Student: The target is the PRC barrel domain of ribosome maturation factor RimM from Corynebacterium jeikeium: DDGFYDHELEGLTAYLLAPGTDLKGDEIQLGDLVGEVVAVEHTPAGQLLVILIDAESQLPTAGKEVLVPFRHQIVPVVDLEEEILVLTPPEGL

The starting binder is a nanobody: QLQLVESGGGLVQAGGSMRLSCAASRNVATDYVGWHRQAPGKQRELVAKIRGRFLLYADSVKGRFTISRDNTKNTVYLQMNSLKVEDTAVYYCAAYDPRTGRSYWGQGTQVTVSS

This is the structural model for those sequences.
């Protein structure tokens, strides 16, 4: 089973991927702090992460919860040992 | 017990470069290691940190400073390029052991950037 239980994802700190970072490299540079995963919602289309956006964020959603699809293109890195999750923009390319 | 000893500080002209080293008395591959700085009259602030395979930089130094680690030498480095007068501070090496919750600090090395 290569999935994640809800409790493994809850509590992770979400960061953006720093521009120009090679995900295949040994080290990953983090960009801006996004927030914390507070819940996971399950839909027929898949899992959605509920992320509480950091209150001091520059995003218009600062201090609010947003839904982020839990897909490899959007969430390329989950590191349970460091309790970090890395996000990329949903545009894909 | 962990001892951290910084070296490489000194006087440098604005626009210049400097490399700081932090020698650790034991392997720190599993520690959260990094550099902090404290300018006169200011609170100590994080400059750069290594946590596992993740690198984090303060906004004020992104693109100019590079943190790295050589685990075979138990040494952490901070390469500082394009230095500015506002980078003047005492720079401290720090390590946090997540197993014990203990923090360790070096004694600091002065970096002075002149205009």
């Amino acid at each position: 089973d290569d999935g994640f239980y809800d409790h493994e994802l809850e509590g992770l700190t979400a960061y953006l991927l720093a521009p120009g970072t090679d995900l295949k490299g040994d080290e990953i540079q983090l960009g801006d702090l996004v927030g914390e995963v507070v819940a996971v919602e399950h839909t027929p289309a898949g899992q959605l992460l509920v992320i509480l956006i950091d209150a001091e964020s520059q995003l218009p959603t600062a201090g609010k919860e947003v839904l982020v699809p839990f897909r490899h293109q959007i969430v390329p890195v989950v590191d349970l040992e460091e309790e970090i999750l890395v996000l990329t923009p949903p545009e894909g390319l | 017990q962990l001892q951290l000893v910084e070296s490489g500080g000194g006087l440098v002209q604005a626009g210049g470069s400097m490399r700081l080293s932090c020698a650790a008395s034991r392997n720190v591959a599993t520690d959260y290691v990094g550099w902090h700085r404290q300018a006169p009259g200011k609170q100590r602030e994080l400059v750069a940190k290594i946590r596992g395979r993740f690198l984090l930089y303060a906004d004020s130094v992104k693109g100019r400073f590079t943190i790295s680690r050589d685990n075979t030498k138990n040494t952490v480095y901070l390469q500082m390029n394009s230095l500015k007068v506002e980078d003047t501070a005492v720079y401290y090496c720090a390590a946090y052991d997540p197993r014990t919750g203990r923090s360790y600090w070096g004694q600091g090395t002065q970096v002075t950037v002149s205009s």

Everything said here about structures and binding comes from computed predictions rather than measurements.

The first mutant is Phe54→Val, numbering sequentially along each chain. Binder Phe54, in CDR2, rests against target Ile28, Leu30, Val77, Asp79, Glu82 and Ile84. Is this edit bad news for predicted binding?

Tutor: Yes, predicted binding suffers badly, and the binder cannot be placed reliably on the target. Valine is hydrophobic, but probably too short to cover the largely nonpolar patch under the ring. The starting design remains our baseline, the best so far.

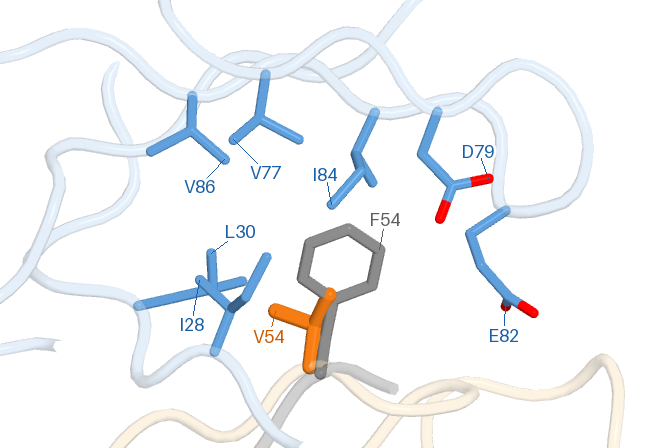
Phe54→Val near target Ile28, Leu30, Val77 and Ile84, with the old side chain gray, the new one orange and target residues blue. The close-ups each come from a single predicted structure, whose polar contacts are dashed; a bond that most other predictions lack is treated as absent in the text.

Student: Does Phe54→Asn, at the same patch, strengthen or weaken the modelled complex?

Tutor: It is predicted to weaken it greatly, and no convincing arrangement emerges. A small polar amide would likely give up water here without finding good hydrogen-bond partners.

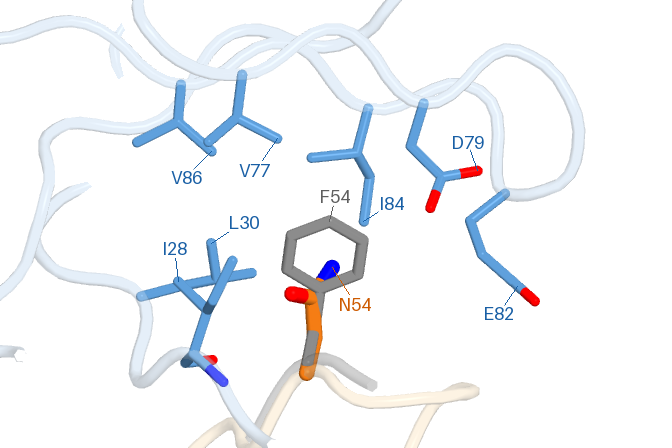
Phe54→Asn, laid onto the earlier design's pose, near target Ile28, Val77 and Ile84.

Student: Does replacing that ring through Phe54→Met make the predicted association less stable?

Tutor: Yes, the computed association is far less stable, and its geometry is uncertain. Methionine is long and nonpolar, but its flexible chain may be a poor substitute for a broad, rigid face.

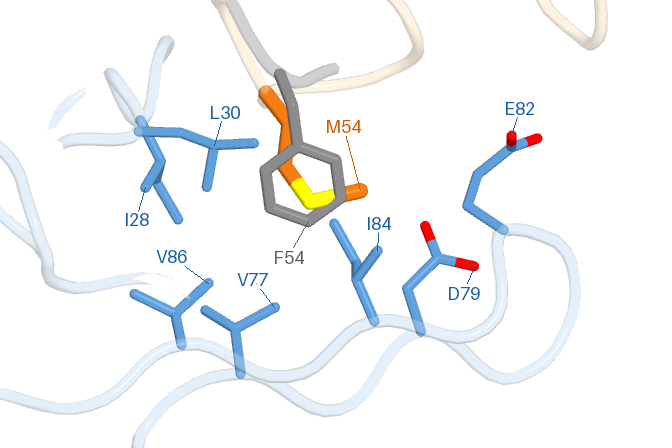
Phe54→Met beside target Leu30, Val77 and Ile84.

Student: Binder Asp31, in CDR1, has no consistent contact with the target. How does Asp31→Leu change predicted affinity?

Tutor: It probably leaves predicted affinity about unchanged. Leucine finds no steady partner either, which may explain why losing the charge matters so little. The baseline keeps aspartate.

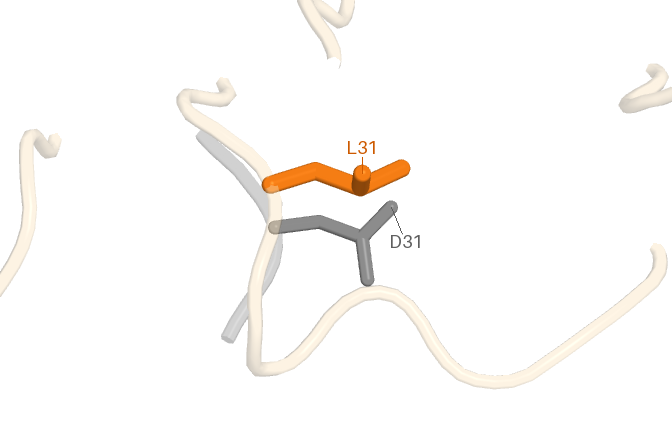
Asp31→Leu, with no target residue near enough to be drawn.

Student: Binder Arg51, in CDR2, lies against target Glu82, forms a salt bridge with it and hydrogen-bonds to its backbone. What consequence does Arg51→Gln have?

Tutor: Predicted binding becomes stronger, and this mutant is the new baseline. Gln51 gives up the salt bridge but keeps the backbone hydrogen bond and packing with target Glu82, and also touches target Ile84. Elsewhere, binder Leu56 now meets target Leu30, while binder Lys62 loses its salt bridge to target Asp32. The shorter, neutral side chain may let the nonpolar surfaces fit together better, outweighing the lost charge pairs.

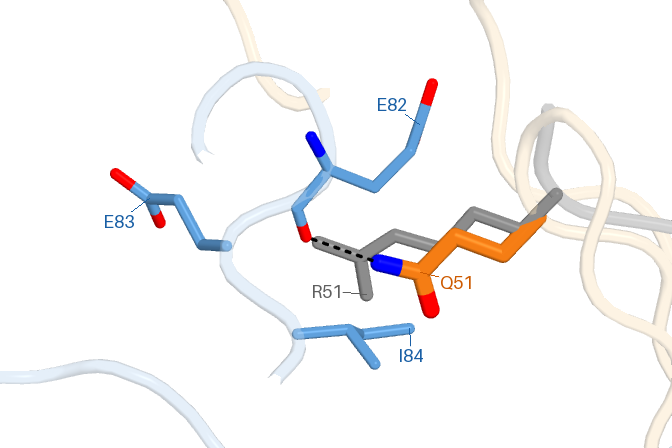
Arg51→Gln beside target Glu82, Glu83 and Ile84.

Student: With Gln51 in place, binder Phe54 still covers the same target residues. Should Phe54→Val on this baseline be considered a predicted gain-of-binding mutant?

Tutor: No, it is predicted to lose binding heavily, again without a dependable placement. The edit at binder position 51 apparently does not make up for removing the ring.

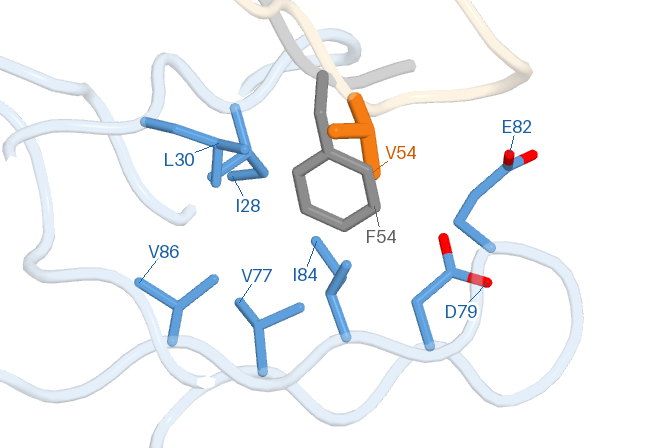
Phe54→Val among target Ile28, Leu30, Val77 and Ile84.

Student: Phe54→Leu puts a larger aliphatic group on that patch. Is that bad news for modelled binding?

Tutor: Yes, modelled binding suffers severely, and no trustworthy complex forms. Leucine often substitutes for phenylalanine in proteins, so this suggests that the site needs the ring's size or flatness as well as its hydrophobicity.

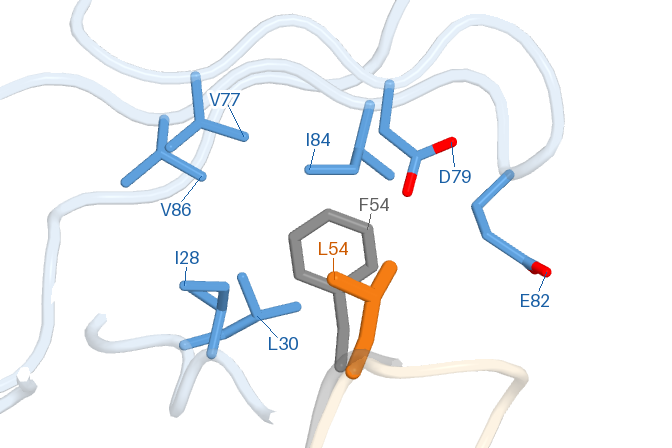
Phe54→Leu near target Ile28, Val77 and Ile84.

Student: Binder Gln51 hydrogen-bonds to the backbone of target Glu82 and touches both that residue and Ile84. Does Gln51→His strengthen or weaken the predicted complex?

Tutor: It weakens the predicted complex, so glutamine stays. His51 keeps those contacts, and binder Tyr32 even gains a hydrogen bond to target Glu82. The contacts do not explain this loss.

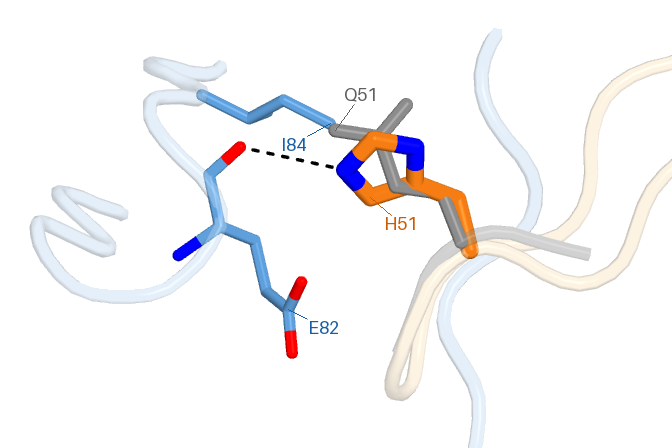
Gln51→His beside target Glu82 and Ile84.

Student: Binder Arg53, in CDR2, leans on target Ile28, shares a backbone-to-backbone hydrogen bond with it, and forms a salt bridge with target Asp79. Does Arg53→His make the modelled association less stable?

Tutor: Yes, it is predicted to be much less stable, with no clear docking position. Histidine is shorter and mostly uncharged, so it probably cannot match arginine's reach or its attraction to this acidic surface.

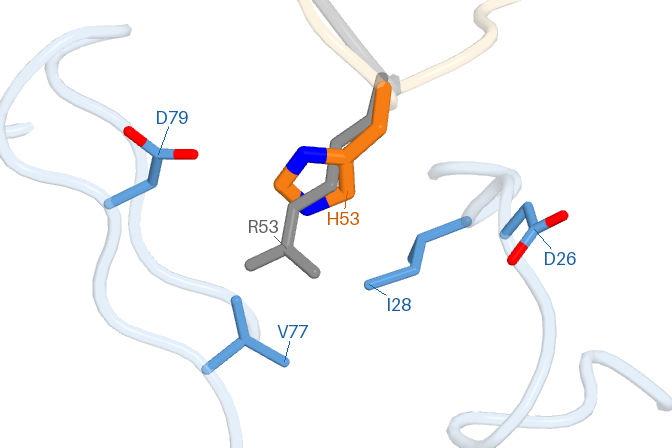
Arg53→His near target Asp26, Ile28, Val77 and Asp79.

Student: How does Arg53→Val, replacing that same arginine, change expected affinity?

Tutor: It probably lowers it sharply, according to the prediction, and the new contacts cannot be read reliably. Valine could in principle keep the backbone hydrogen bond, so both replacements point toward a need for arginine's length, charge or both.

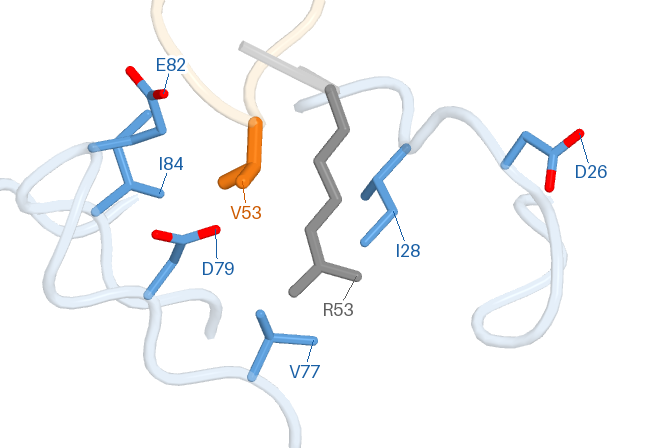
Arg53→Val, laid onto the earlier design's pose, near target Asp26, Ile28 and Asp79.

Student: Binder Gly52, in CDR2, only grazes target Glu82. What consequence does Gly52→Ile have?

Tutor: Computed binding becomes much weaker. Ile52 does press against target Glu82, and the salt bridge from binder Lys62 to target Asp32 returns. However, binder Gln51 loses its hydrogen bond to the target Glu82 backbone, and binder Arg53 no longer packs against target Ile28. A bulky, branched residue likely distorts a loop that relies on glycine's small size or backbone freedom.

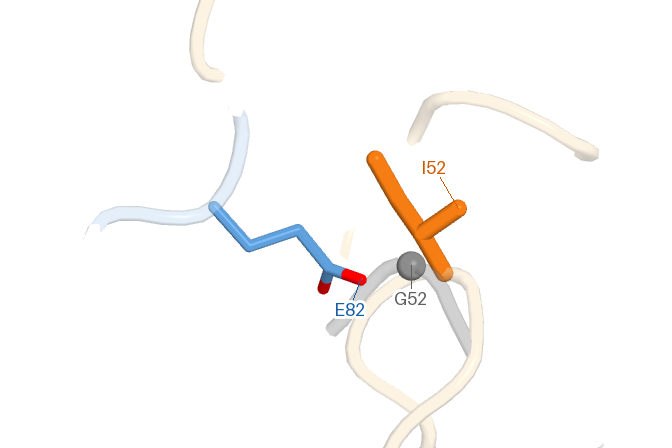
Gly52→Ile beside target Glu82.

Student: Binder Leu55, in CDR2, rests on target Glu27, and its backbone hydrogen-bonds to the backbones of target Ile28 and Leu30. Should Leu55→Asp count as a predicted gain of binding?

Tutor: No, a large loss is predicted, and the binder has no well-defined position. Aspartate would put a negative charge beside target Glu27, and the repulsion may disrupt the neighbouring backbone pairing.

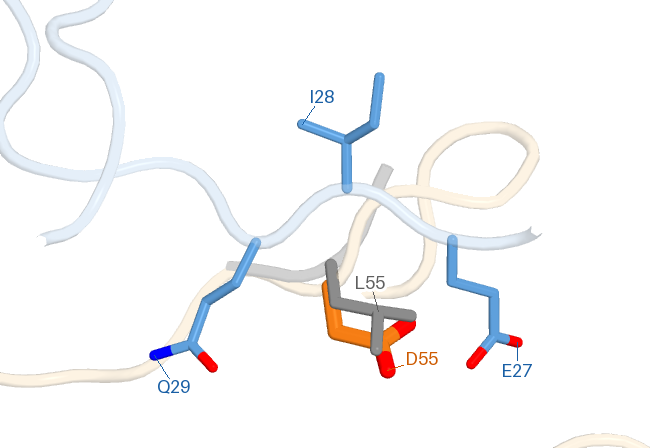
Leu55→Asp, laid onto the earlier design's pose, beside target Glu27, Ile28 and Gln29.

Student: Next is Phe54→Asn, replacing the ring on the nonpolar patch, this time with Gln51 present. Is it bad news for predicted binding?

Tutor: Yes, predicted binding falls steeply and the placement is unresolved, as it was with Arg51. The likely mismatch between a polar amide and a greasy surface applies on either baseline.

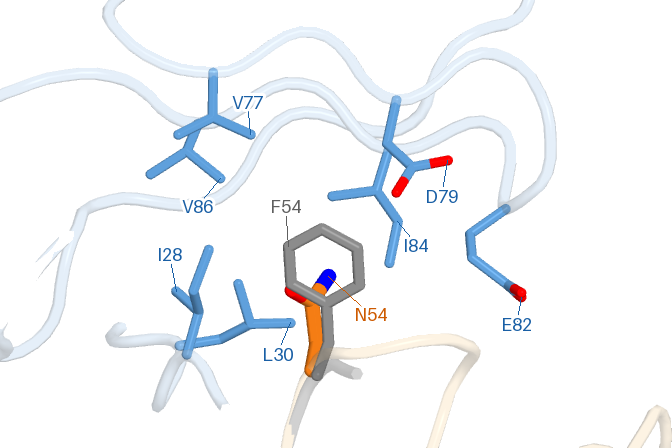
Phe54→Asn, laid onto the earlier design's pose, among target Leu30, Val77 and Ile84.

Student: Binder Lys49, in CDR2, just brushes target Tyr15. Does Lys49→Arg strengthen or weaken the modelled complex?

Tutor: It is predicted to do neither appreciably, so lysine stays. Arg49 keeps the positive charge and adds a hydrogen bond to target Tyr15, but that bond may be worth little more than the bonds to water it replaces.

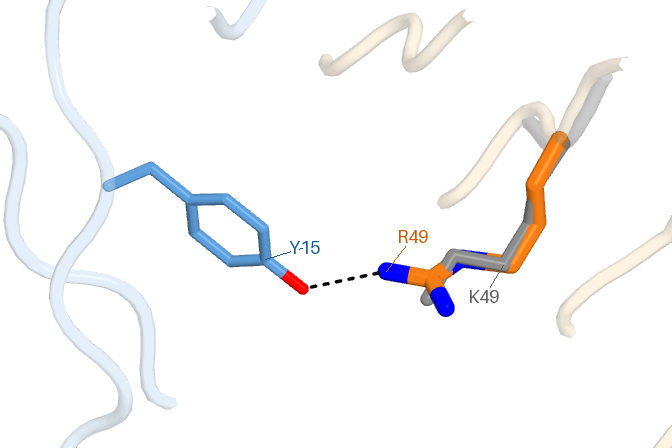
Lys49→Arg beside target Tyr15.

Student: Binder Asp31 still lacks a steady partner on the target. Does Asp31→Phe make the computed association less stable?

Tutor: No, computed stability is about the same, and the baseline is unchanged. Like leucine, phenylalanine makes no lasting contact here. A large hydrophobic group seems to offer nothing without a surface in reach.

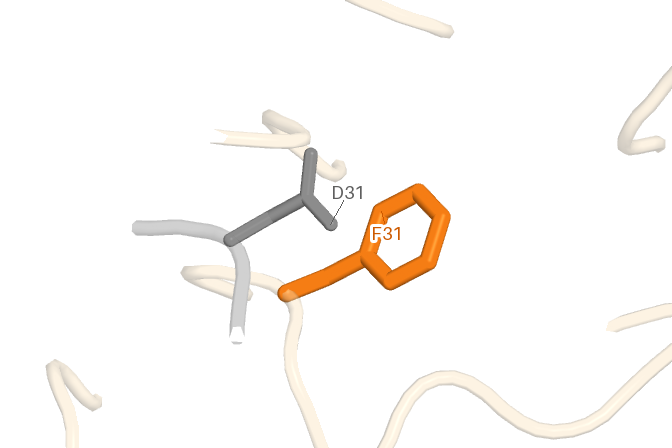
Asp31→Phe, with no target residue close enough to be shown.

Student: Back at binder Leu55, which lies on target Glu27 and pairs with the target backbone, how does Leu55→Phe change predicted affinity?

Tutor: It probably lowers predicted affinity, though less drastically than aspartate does. Phe55 still touches target Glu27 and keeps the backbone hydrogen bonds to target Ile28 and Leu30, so the contacts reveal no cause. Perhaps the ring fits less comfortably than leucine, which stays.

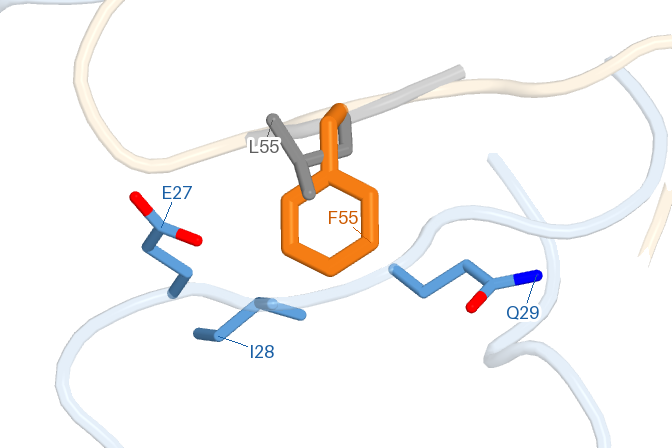
Leu55→Phe near target Glu27, Ile28 and Gln29.

Student: What consequence does Phe54→Thr have, at the patch around target Val77 and Ile84?

Tutor: Predicted binding becomes far weaker, with no credible bound arrangement. Threonine is about as small as valine and carries a hydroxyl, so it probably both underfills the site and brings unwelcome polarity.

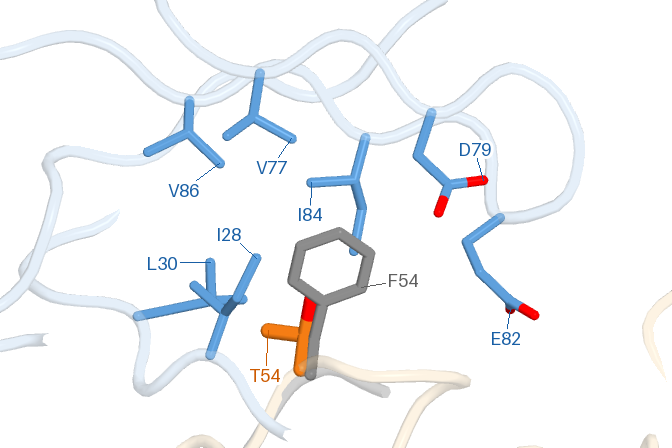
Phe54→Thr, laid onto the earlier design's pose, near target Ile28, Val77 and Ile84.

Student: Binder Tyr32, in CDR1, makes only glancing contact with target Glu82. Should Tyr32→Arg be considered a predicted gain-of-binding mutant?

Tutor: Yes, it is predicted to gain binding, and Arg32 joins Gln51 in the baseline. Arginine forms a salt bridge with target Glu83. Its long, positive side chain likely turns a marginal position into a useful partner for this acidic stretch.

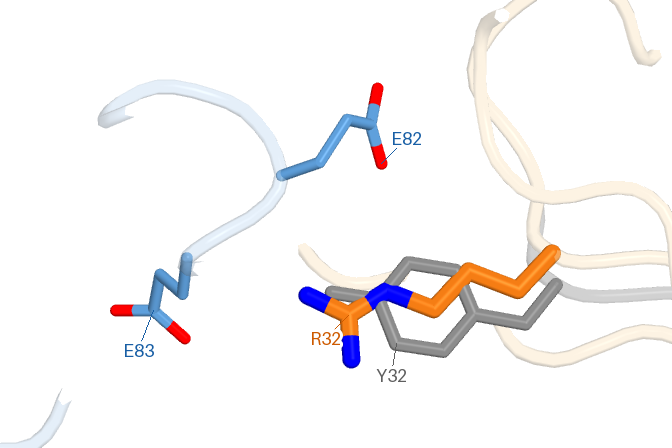
Tyr32→Arg beside target Glu82 and Glu83.

Student: On this baseline, binder Phe54 still touches target Ile28, Leu30, Val77, Asp79, Glu82 and Ile84. Is Phe54→Ile bad news for modelled binding?

Tutor: Yes, modelled binding suffers greatly, and the binder's position is again uncertain. Isoleucine presumably cannot reproduce the ring's broad contact, even with Arg32 present. Phenylalanine stays.

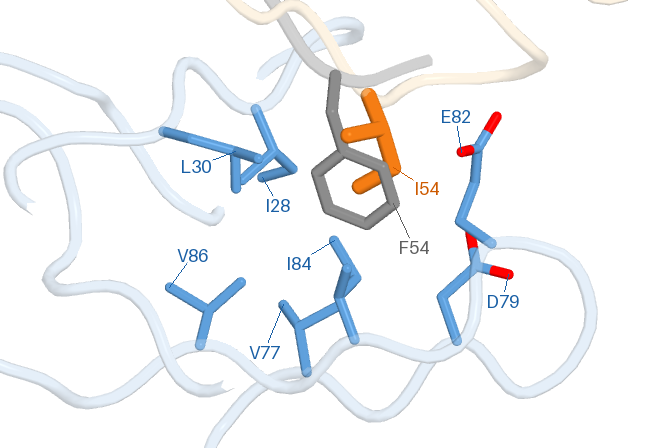
Phe54→Ile among target Ile28, Leu30, Val77 and Ile84.

Student: Which design comes out best overall?

Tutor: The one carrying Arg51→Gln and Tyr32→Arg. It is predicted to bind far better than the starting design, with moderate confidence in the modelled interface.

Its sequence is: QLQLVESGGGLVQAGGSMRLSCAASRNVATDRVGWHRQAPGKQRELVAKIQGRFLLYADSVKGRFTISRDNTKNTVYLQMNSLKVEDTAVYYCAAYDPRTGRSYWGQGTQVTVSS

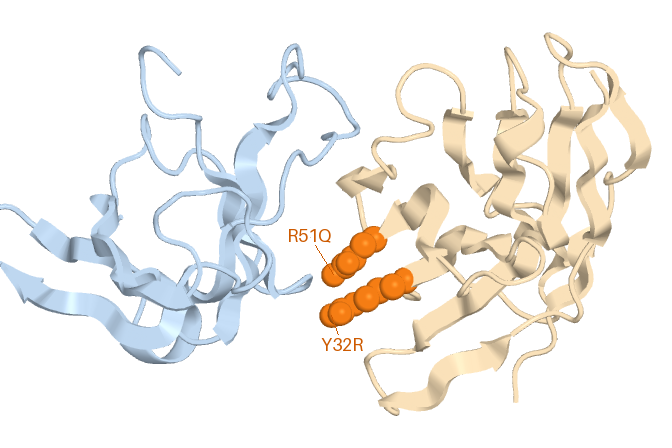
The whole final complex, with the target pale blue, the binder pale orange and the side chains that differ from the start as orange spheres.

Student: So what does this target want from a binder?

Tutor: The predictions favor an interface carried by CDR2, with binder Phe54 covering target Ile28, Leu30, Val77 and Ile84. Every replacement tried there, nonpolar or polar, fares far worse, although none is aromatic. Beside it, they favor binder Arg53 and Leu55, whose backbones pair with the target loop at Ile28 and Leu30. Arg53's salt bridge to target Asp79 is absent from the final model, so that pairing may not be its whole value. Binder Leu56 extends the packing to target Tyr15 and Leu30, and binder Tyr57 to target Gln29, though neither is varied here.

Around this core, the predictions favor a neutral glutamine at binder position 51, against target Glu82 and Ile84, and a positive arginine at binder position 32, reaching target Glu83. The edits at binder positions 31 and 49 make little difference.

In the binder, they argue against removing the ring at 54, putting histidine at 51, crowding the glycine position at 52, shortening the arginine at 53, or placing an acid or a bulky ring at 55.